Variants of a minibinder against bacterial dihydrofolate reductase

The target is bacterial dihydrofolate reductase.

Target sequence: MTVTVIAAMAENRVIGKEGAMPWHLPDDLARFKAITMGHPVIMGRKTFEAIGRPLPGRLNIVLTRQEGYAPAGAAVARTLAEALALAGPVGEVFICGGGQVYREALPLADRIHLTVIHHAFGGDTTFPELPADFEETSREEGKGEPSHSFVTFERRRELTP

Starting binder sequence: DEEQLAAFKAALERAMEVFKDDPESYALLKEAYEELPEGYKSYPHLALTMDDDALKEAANIFYEAGVKMPSFR

Predicted complex (target, then binder):
């Protein structure tokens, strides 16, 4: 099972400000949908509530330690390990934020799909530094303003001779 | 926020007119409109449900109306 983190960040690593995205990038929204459709998605409670409803076509798993949290249409897990077990034996599972969930998931992630917006924004939440063993494997330029790139990183695997 | 709800309602009305001849997009927009005020909490859901071309066009309508996209990452 591939564990993939999917995120978008400014060049100064900001991912949000006062509960909102500081940018307007419809092609990034479309890309997020296309990549995650048909796969389990793991997100924190605040992220799930900001979306407002379960994303269709995807198994929604909410990672939270809040007691008694039982939203309609989503599974709940108290730990990342539990969330990955609920995702089941599937090919790929996506980690969709927020900032705390990214910090917990990056040590375990196999792949990162990262949209990098080439503009600095003020904000109160940032994306963590990538673990040192991730390598950039592809890069595509997005369309629209502000300028942005879709970058894929994969965790380097030790190949034993 | 009453201002964001009013902006969202106005944006939905404009989007429904724009997508009058696109039954799938119109149905999604109409459903959100009929669910107001609760439908406002579903703006990221609406955006992440629409077809790619419709999503991009609708997102611009909402943005021009001053509707903020909640951070969901």
């Amino acid at each position: 099972m591939t564990v993939t983190v999917i995120a978008a960040m400014a060049e100064n690593r900001v991912i949000g400000k006062e509960g909102a995205m500081p940018w307007h990038l419809p092609d990034d929204l479309a890309r997020f949908k296309a990549i995650t459709m048909g796969h389990p998605v793991i997100m924190g409670r605040k992220t799930f509530e900001a979306i407002g409803r379960p994303l269709p076509g995807r198994l929604n798993i909410v990672l939270t330690r809040q007691e008694g949290y039982a939203p309609a249409g989503a599974a709940v897990a108290r730990t990342l390990a539990e969330a990955l077990a609920l995702a089941g034996p599937v090919g790929e599972v996506f980690i969709c934020g927020g900032g705390q969930v990214y910090r917990e998931a990056l040590p375990l992630a196999d792949r990162i799909h990262l949209t990098v917006i080439h503009h600095a924004f003020g904000g109160d939440t940032t994306f963590p530094e990538l673990p040192a063993d991730f390598e950039e494997t592809s890069r595509e330029e997005g369309k629209g303003e502000p300028s942005h790139s879709f970058v894929t990183f994969e965790r380097r695997r030790e190949l034993t001779p | 926020d009453e201002e964001q709800l009013a902006a969202f309602k106005a944006a939905l009305e404009r989007a429904m007119e724009v997508f009058k001849d696109d039954p799938e997009s119109y149905a999604l927009l109409k459903e959100a409109y009929e669910e107001l005020p609760e439908g406002y909490k579903s703006y990221p859901h609406l955006a992440l449900t629409m077809d790619d071309d419709a999503l991009k066009e609708a997102a611009n309508i909402f943005y021009e109306a001053g509707v903020k996209m909640p951070s969901f990452r």

All structures are modeled, and the effects on binding are predictions that no experiment has tested.

With D51P, the predicted hold of the binder on the target tightens. Binder Asp51 lies in the loop before helix 4 and only grazes target Lys33, as does Pro51. A few contacts disappear elsewhere, so the interface does not explain the gain; proline may instead stiffen the loop in a useful shape. This mutant becomes the working design.

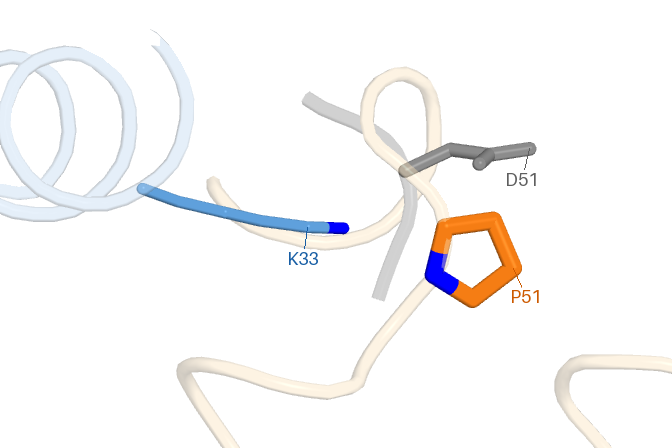
D51P beside target Lys33, with the old side chain in gray, the new one in orange and the target in blue. Each close-up shows one of several predicted models, with close polar atoms joined by dashes; the discussion ignores those that don't recur across predictions.

In the P70I mutant, predicted recognition of the target is far poorer. Pro70, in the binder's C-terminal loop, lightly brushes target Gly19, Ala20, Met21 and Ala50. With isoleucine, the binder cannot be placed reliably on the target. Because proline makes so little contact, its value may lie in shaping the backbone. The mutation is dropped.

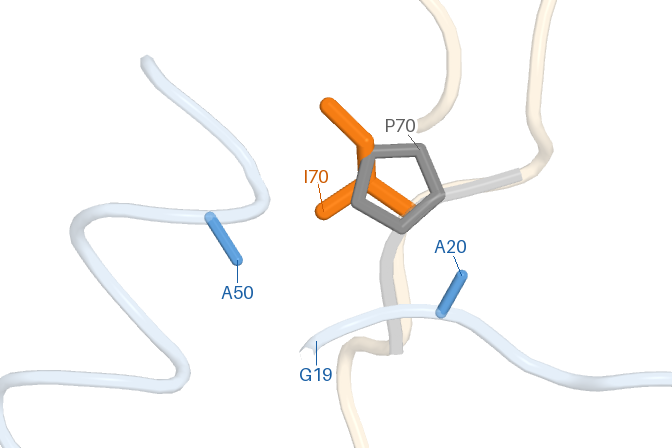
P70I near target Gly19, Ala20 and Ala50.

With P44I in place, the binder is predicted to underperform the working design. Proline and isoleucine at this helix 3 position both rest against target Ile51. Neighboring binder His45 loses its backbone hydrogen bond to that residue, which may outweigh new contacts made by the binder's C-terminus. Pro44 stays.

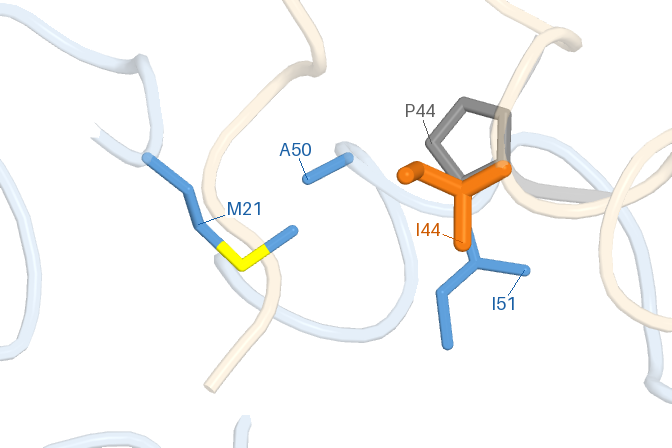
P44I with target Met21, Ala50 and Ile51.

The M69E/P70L mutant is expected to bind much more weakly than the working design. In the binder's terminal loop, Met69 pairs its backbone with target Met21 and lays its side chain against Met21 and Leu29 of the target. The mutant yields no dependable complex. A carboxylate would suit that nonpolar patch poorly, but losing Pro70 could also account for the result. Neither mutation is kept.

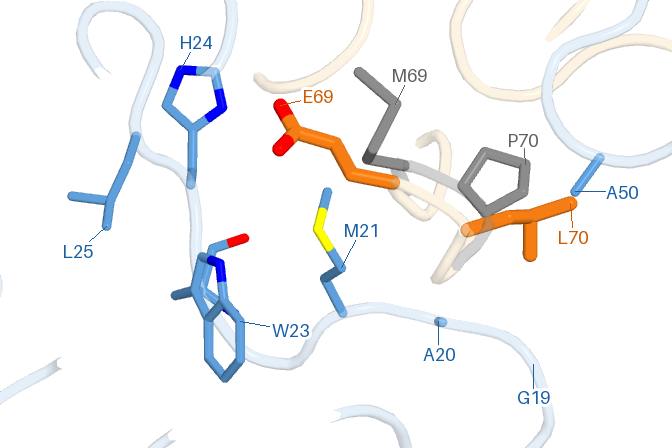
M69E and P70L amid target Gly19, Ala20, Met21, Trp23, His24, Leu25 and Ala50.

Against the working design, H45E/R73V loses heavily on predicted binding. His45, in binder helix 3, touches target Ile51 and Arg53 and hydrogen bonds to the target backbone at Ile51 and Pro54. The binder's last residue, Arg73, forms a salt bridge with target Asp28 and contacts target Tyr102. The mutant's binding mode is too uncertain to show what survives, and the two effects cannot be separated. Both mutations are discarded.

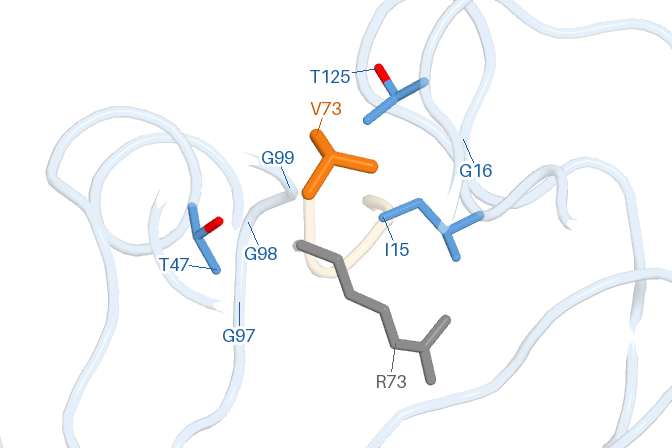
R73V near target Ile15, Gly16, Thr47, Gly97 to Gly99 and Thr125.

With R73S, the modeled hold on the target loosens. Binder Ser73 gives up the contacts with target Asp28 and Tyr102, instead making a backbone hydrogen bond to target Gly99 and touching target Thr125. Serine is probably too small to fill the space that arginine occupies. The working design is unchanged.

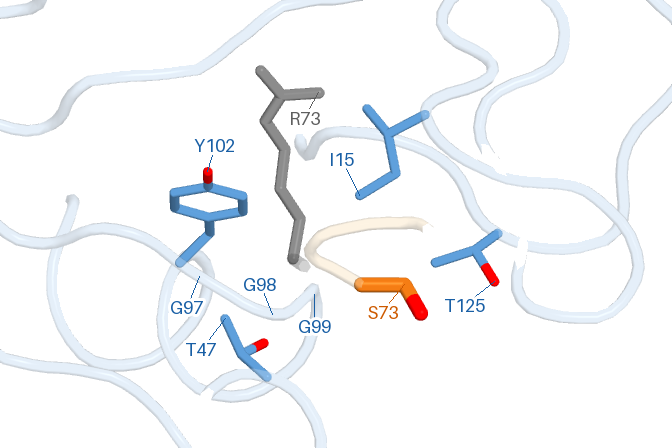
R73S with target Ile15, Thr47, Gly97 to Gly99, Tyr102 and Thr125.

In the M69F/S71I mutant, recognition is predicted to be poorer. Binder Phe69 reproduces the methionine's contacts, while Ile71, in the same loop, keeps the backbone hydrogen bond to target Gly19 and newly reaches target Gly16 and Met21. However, binder Phe72 loses target Met21, and binder His45 loses its backbone bond to target Ile51. The added bulk may displace neighbors, though neither mutation can be singled out. Both are set aside.

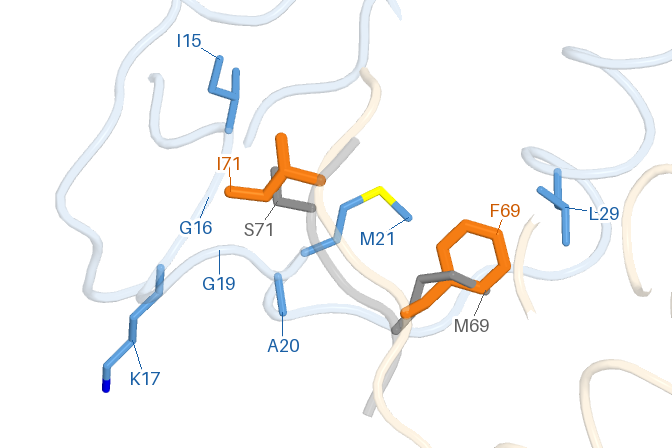
M69F and S71I among target Gly16, Gly19, Ala20, Met21 and Leu29.

With L48Q in place, the binder falls short of the working design in predicted binding. Leu48, in binder helix 3, nestles among target Leu29, Phe32 and Leu55. Glutamine still touches the latter two and adds hydrogen bonds to target Arg58 and the target Leu29 backbone, but binder His45 loses touch with target Ile51. The new bonds apparently do not repay the cost of placing an amide in a hydrophobic patch. Leucine is retained.

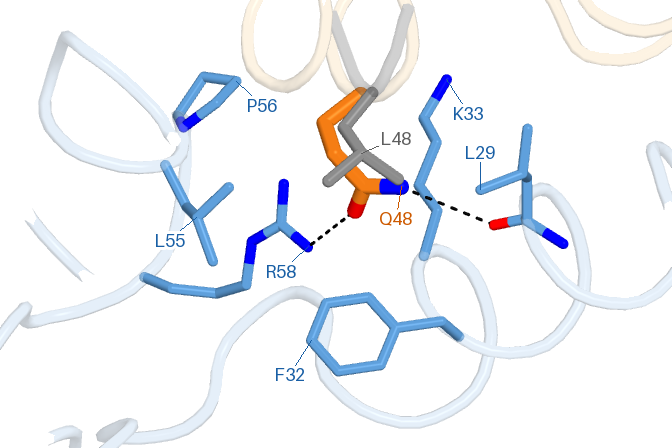
L48Q with target Leu29, Phe32, Lys33, Leu55, Pro56 and Arg58.

The K41D/F72M mutant is expected to show far weaker binding than the working design. Lys41, in binder helix 3, only skims target Ala50 and Gly52, whereas Phe72, in the binder's terminal loop, sits among target Met21, Leu29, Phe32 and Ile51. No trustworthy arrangement emerges for the mutant. Removing an aromatic ring from that cluster is a plausible cause, but the charge reversal may contribute. Neither is carried forward.

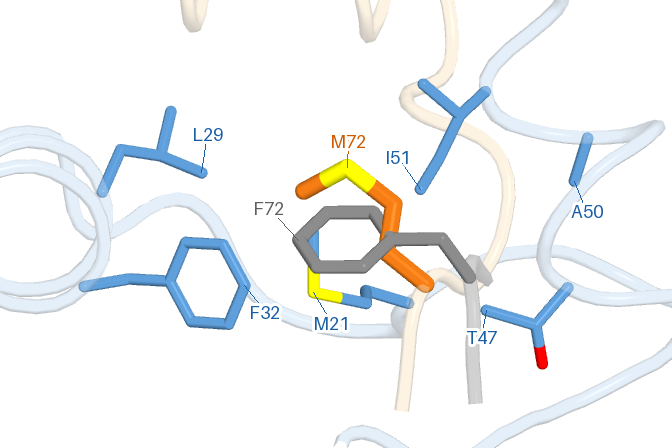
F72M surrounded by target Met21, Leu29, Phe32, Thr47, Ala50 and Ile51.

Against the working design, D52S is predicted to lose on binding. Asp52, at the start of binder helix 4, forms a salt bridge with target Lys33, which the neutral serine scarcely reaches. A new hydrogen bond from the binder Thr49 backbone to that lysine seems insufficient to replace the charge pair. Asp52 stays.

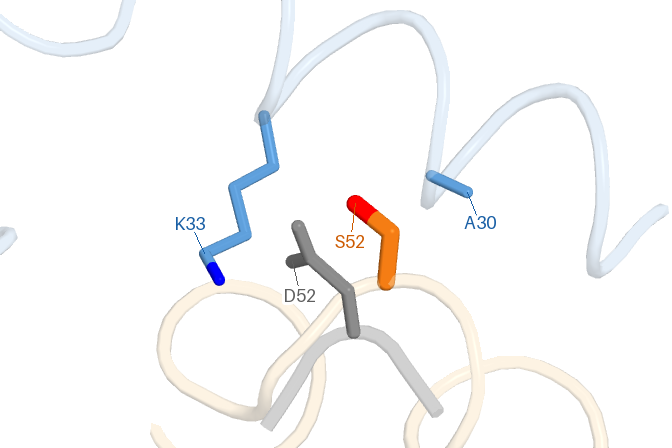
D52S beside target Ala30 and Lys33.

With A47L and T49S, the predicted hold on the target tightens greatly. Both lie in binder helix 3. Ala47 has no persistent target contact and Leu47 just reaches target Leu29, while Ser49 retains only a trace of threonine's contact with target Pro56. Binder Ser42 now meets target Gly52 and Arg53, although binder Leu48 and Met69 lose target Leu29. These changes do not readily explain so large a gain; the helix may seat differently, and neither mutation can be credited alone. Both join D51P in the working design.

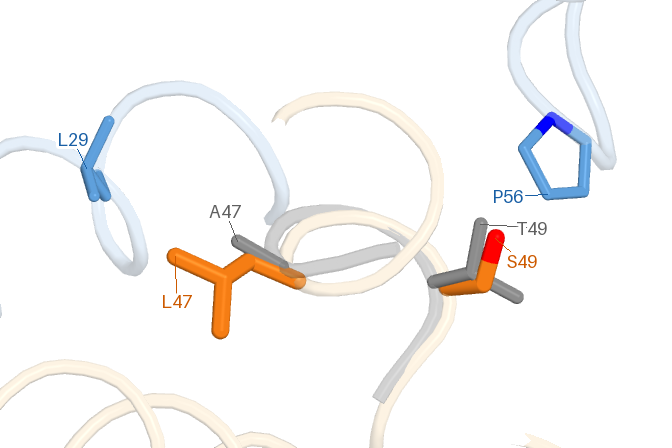
A47L and T49S with target Leu29 and Pro56.

In the L55T/R73E mutant, modeled recognition is much poorer. Position 55, in binder helix 4, trades nonpolar contact with target Ala30 for a hydrogen bond to target Lys33. Binder Glu73 puts a negative charge beside target Asp28 in place of the salt bridge, and binder positions 72 and 73 both lose target Phe32. Repulsion is a likely contributor, although its effect is not isolated. The pair is rejected.

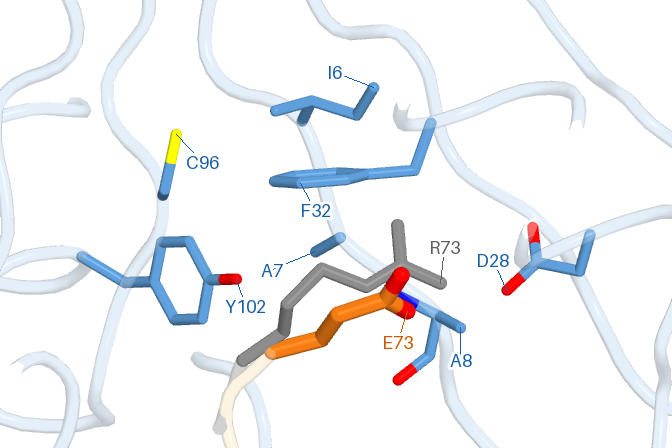
R73E near target Ile6 to Ala8, Asp28, Phe32, Cys96 and Tyr102.

With R73I in place, the binder roughly matches the working design in predicted binding. Binder Ile73 leans on target Met21, giving up arginine's contacts with target Asp28 and Phe32. This suggests that hydrophobic contact can stand in for the salt bridge, perhaps because a charge no longer has to be buried. With no clear gain, Arg73 remains.

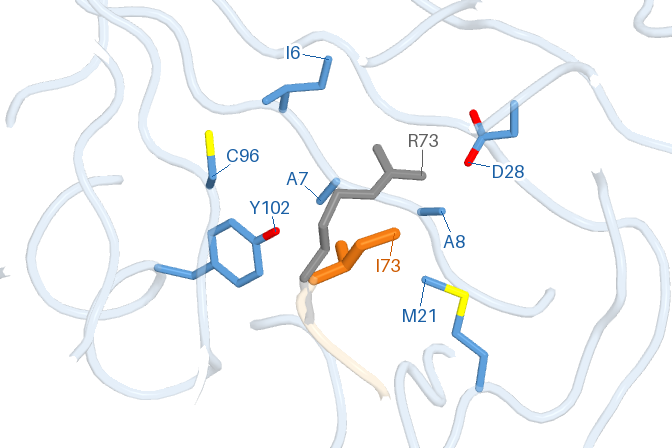
R73I with target Ile6 to Ala8, Met21, Asp28, Cys96 and Tyr102.

The P44S/P70I mutant is expected to bind more weakly than the working design. Binder Ser44 makes only glancing contact with target Ile51, against which proline rests, while binder Ile70 gains contact with target Ala50. Reduced nonpolar contact at position 44 and greater backbone freedom at either site could each contribute. Both prolines are kept.

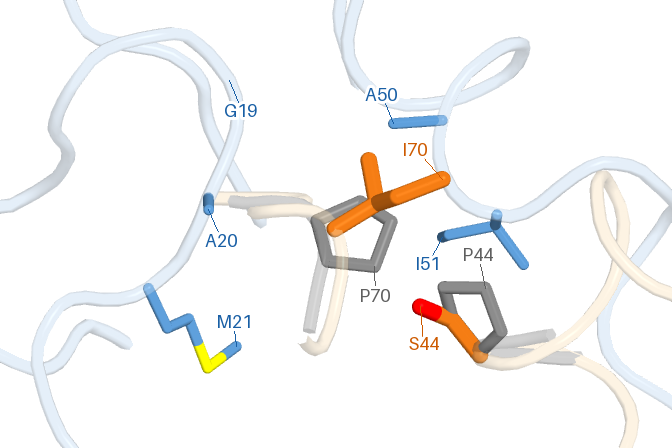
P44S and P70I near target Gly19, Ala20, Met21, Ala50 and Ile51.

Against the working design, which now includes Leu47 and Ser49, P44I about ties on predicted binding. Isoleucine again preserves contact with target Ile51, and this time binder His45 loses no hydrogen bond. The contrast with the earlier P44I mutant suggests that tolerance here depends on the rest of helix 3. The mutation is not adopted.

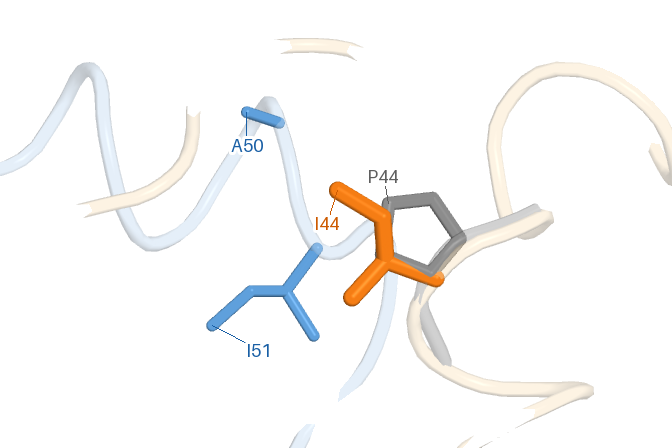
P44I beside target Ala50 and Ile51.

With L55Y and R73S, the computed hold on the target loosens sharply. Binder Tyr55 keeps leucine's contact with target Ala30, adds target Pro26 and Leu29, and hydrogen bonds to the backbone of that proline. Binder Ser73 leaves target Asp28 and Phe32 for target Ile15 and Gly99. R73S alone is unfavorable in an earlier background and probably explains part of the loss, while the tyrosine's share is unknown. Neither is retained.

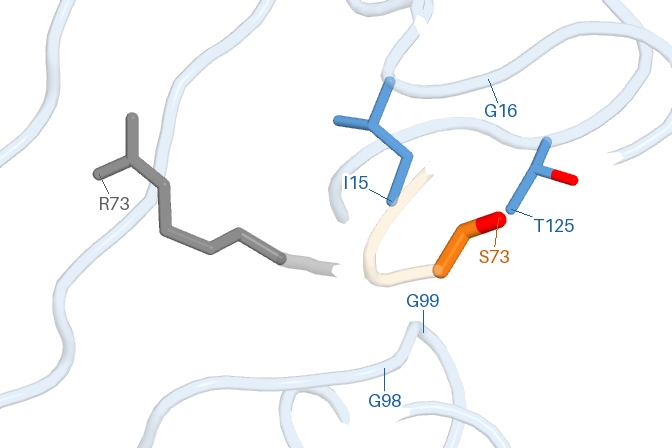
R73S, with the old binder overlaid on the new pose, near target Ile15, Gly16, Gly98, Gly99 and Thr125.

In the R73Y mutant, predicted recognition of the target is better. Binder Tyr73 replaces the salt bridge to target Asp28 with a hydrogen bond, keeps target Phe32, and adds target Ala7, Ala8 and Met21. A ring tipped with a hydroxyl appears to suit both the nonpolar walls of this pocket and its acidic residue. The mutation enters the working design.

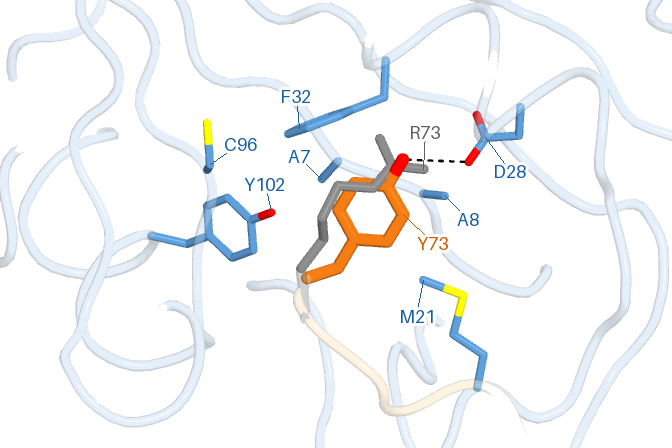
R73Y among target Ala7, Ala8, Met21, Asp28, Phe32, Cys96 and Tyr102.

With P70Y in place, the binder is predicted to underperform the working design. Binder Tyr70 lies against target Ala50, which proline only brushes. As with the other replacements here, losing proline's backbone constraint may matter more than any added contact. Pro70 stays.

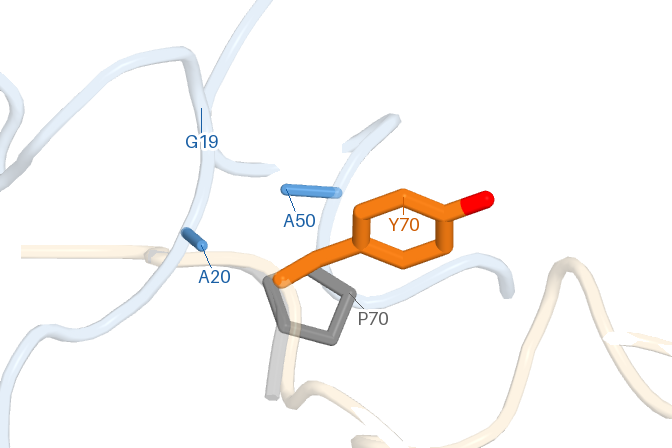
P70Y near target Gly19, Ala20 and Ala50.

The best design overall carries D51P, A47L, T49S and R73Y. It is predicted to bind far better than the starting binder, and its interface is modeled with confidence.

Final binder sequence: DEEQLAAFKAALERAMEVFKDDPESYALLKEAYEELPEGYKSYPHLLLSMPDDALKEAANIFYEAGVKMPSFY

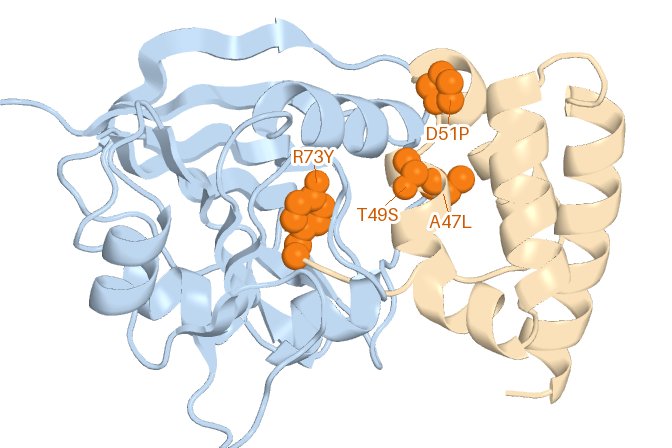
The final complex, with the target in pale blue, the binder in pale orange and the side chains that differ from the start as orange spheres.

The predictions favor a binder whose terminal loop fills the target's largely nonpolar pocket. Binder Phe72 sits among target Met21, Leu29, Phe32 and Ile51, while binder Met69 and Ser71 pair with the target backbone. Binder position 73 does best with tyrosine, which combines aromatic contact with a hydrogen bond to target Asp28; arginine and isoleucine come next. In binder helix 3, the favored designs keep hydrophobic Leu48 against the same target cluster, His45 beside target Ile51 and Arg53, and Leu47 together with Ser49. They also keep acidic binder Asp52 opposite target Lys33, and prolines at binder positions 51 and 70, presumably for loop shape. In the binder, the predictions argue against replacing Pro70, putting an amide at 48, removing the charge at 52 or shrinking 73 to serine. Less certainly, since the evidence comes from double mutants, they disfavor acidic residues at 45, 69 or 73, added bulk at 69 and 71, and loss of the ring at 72.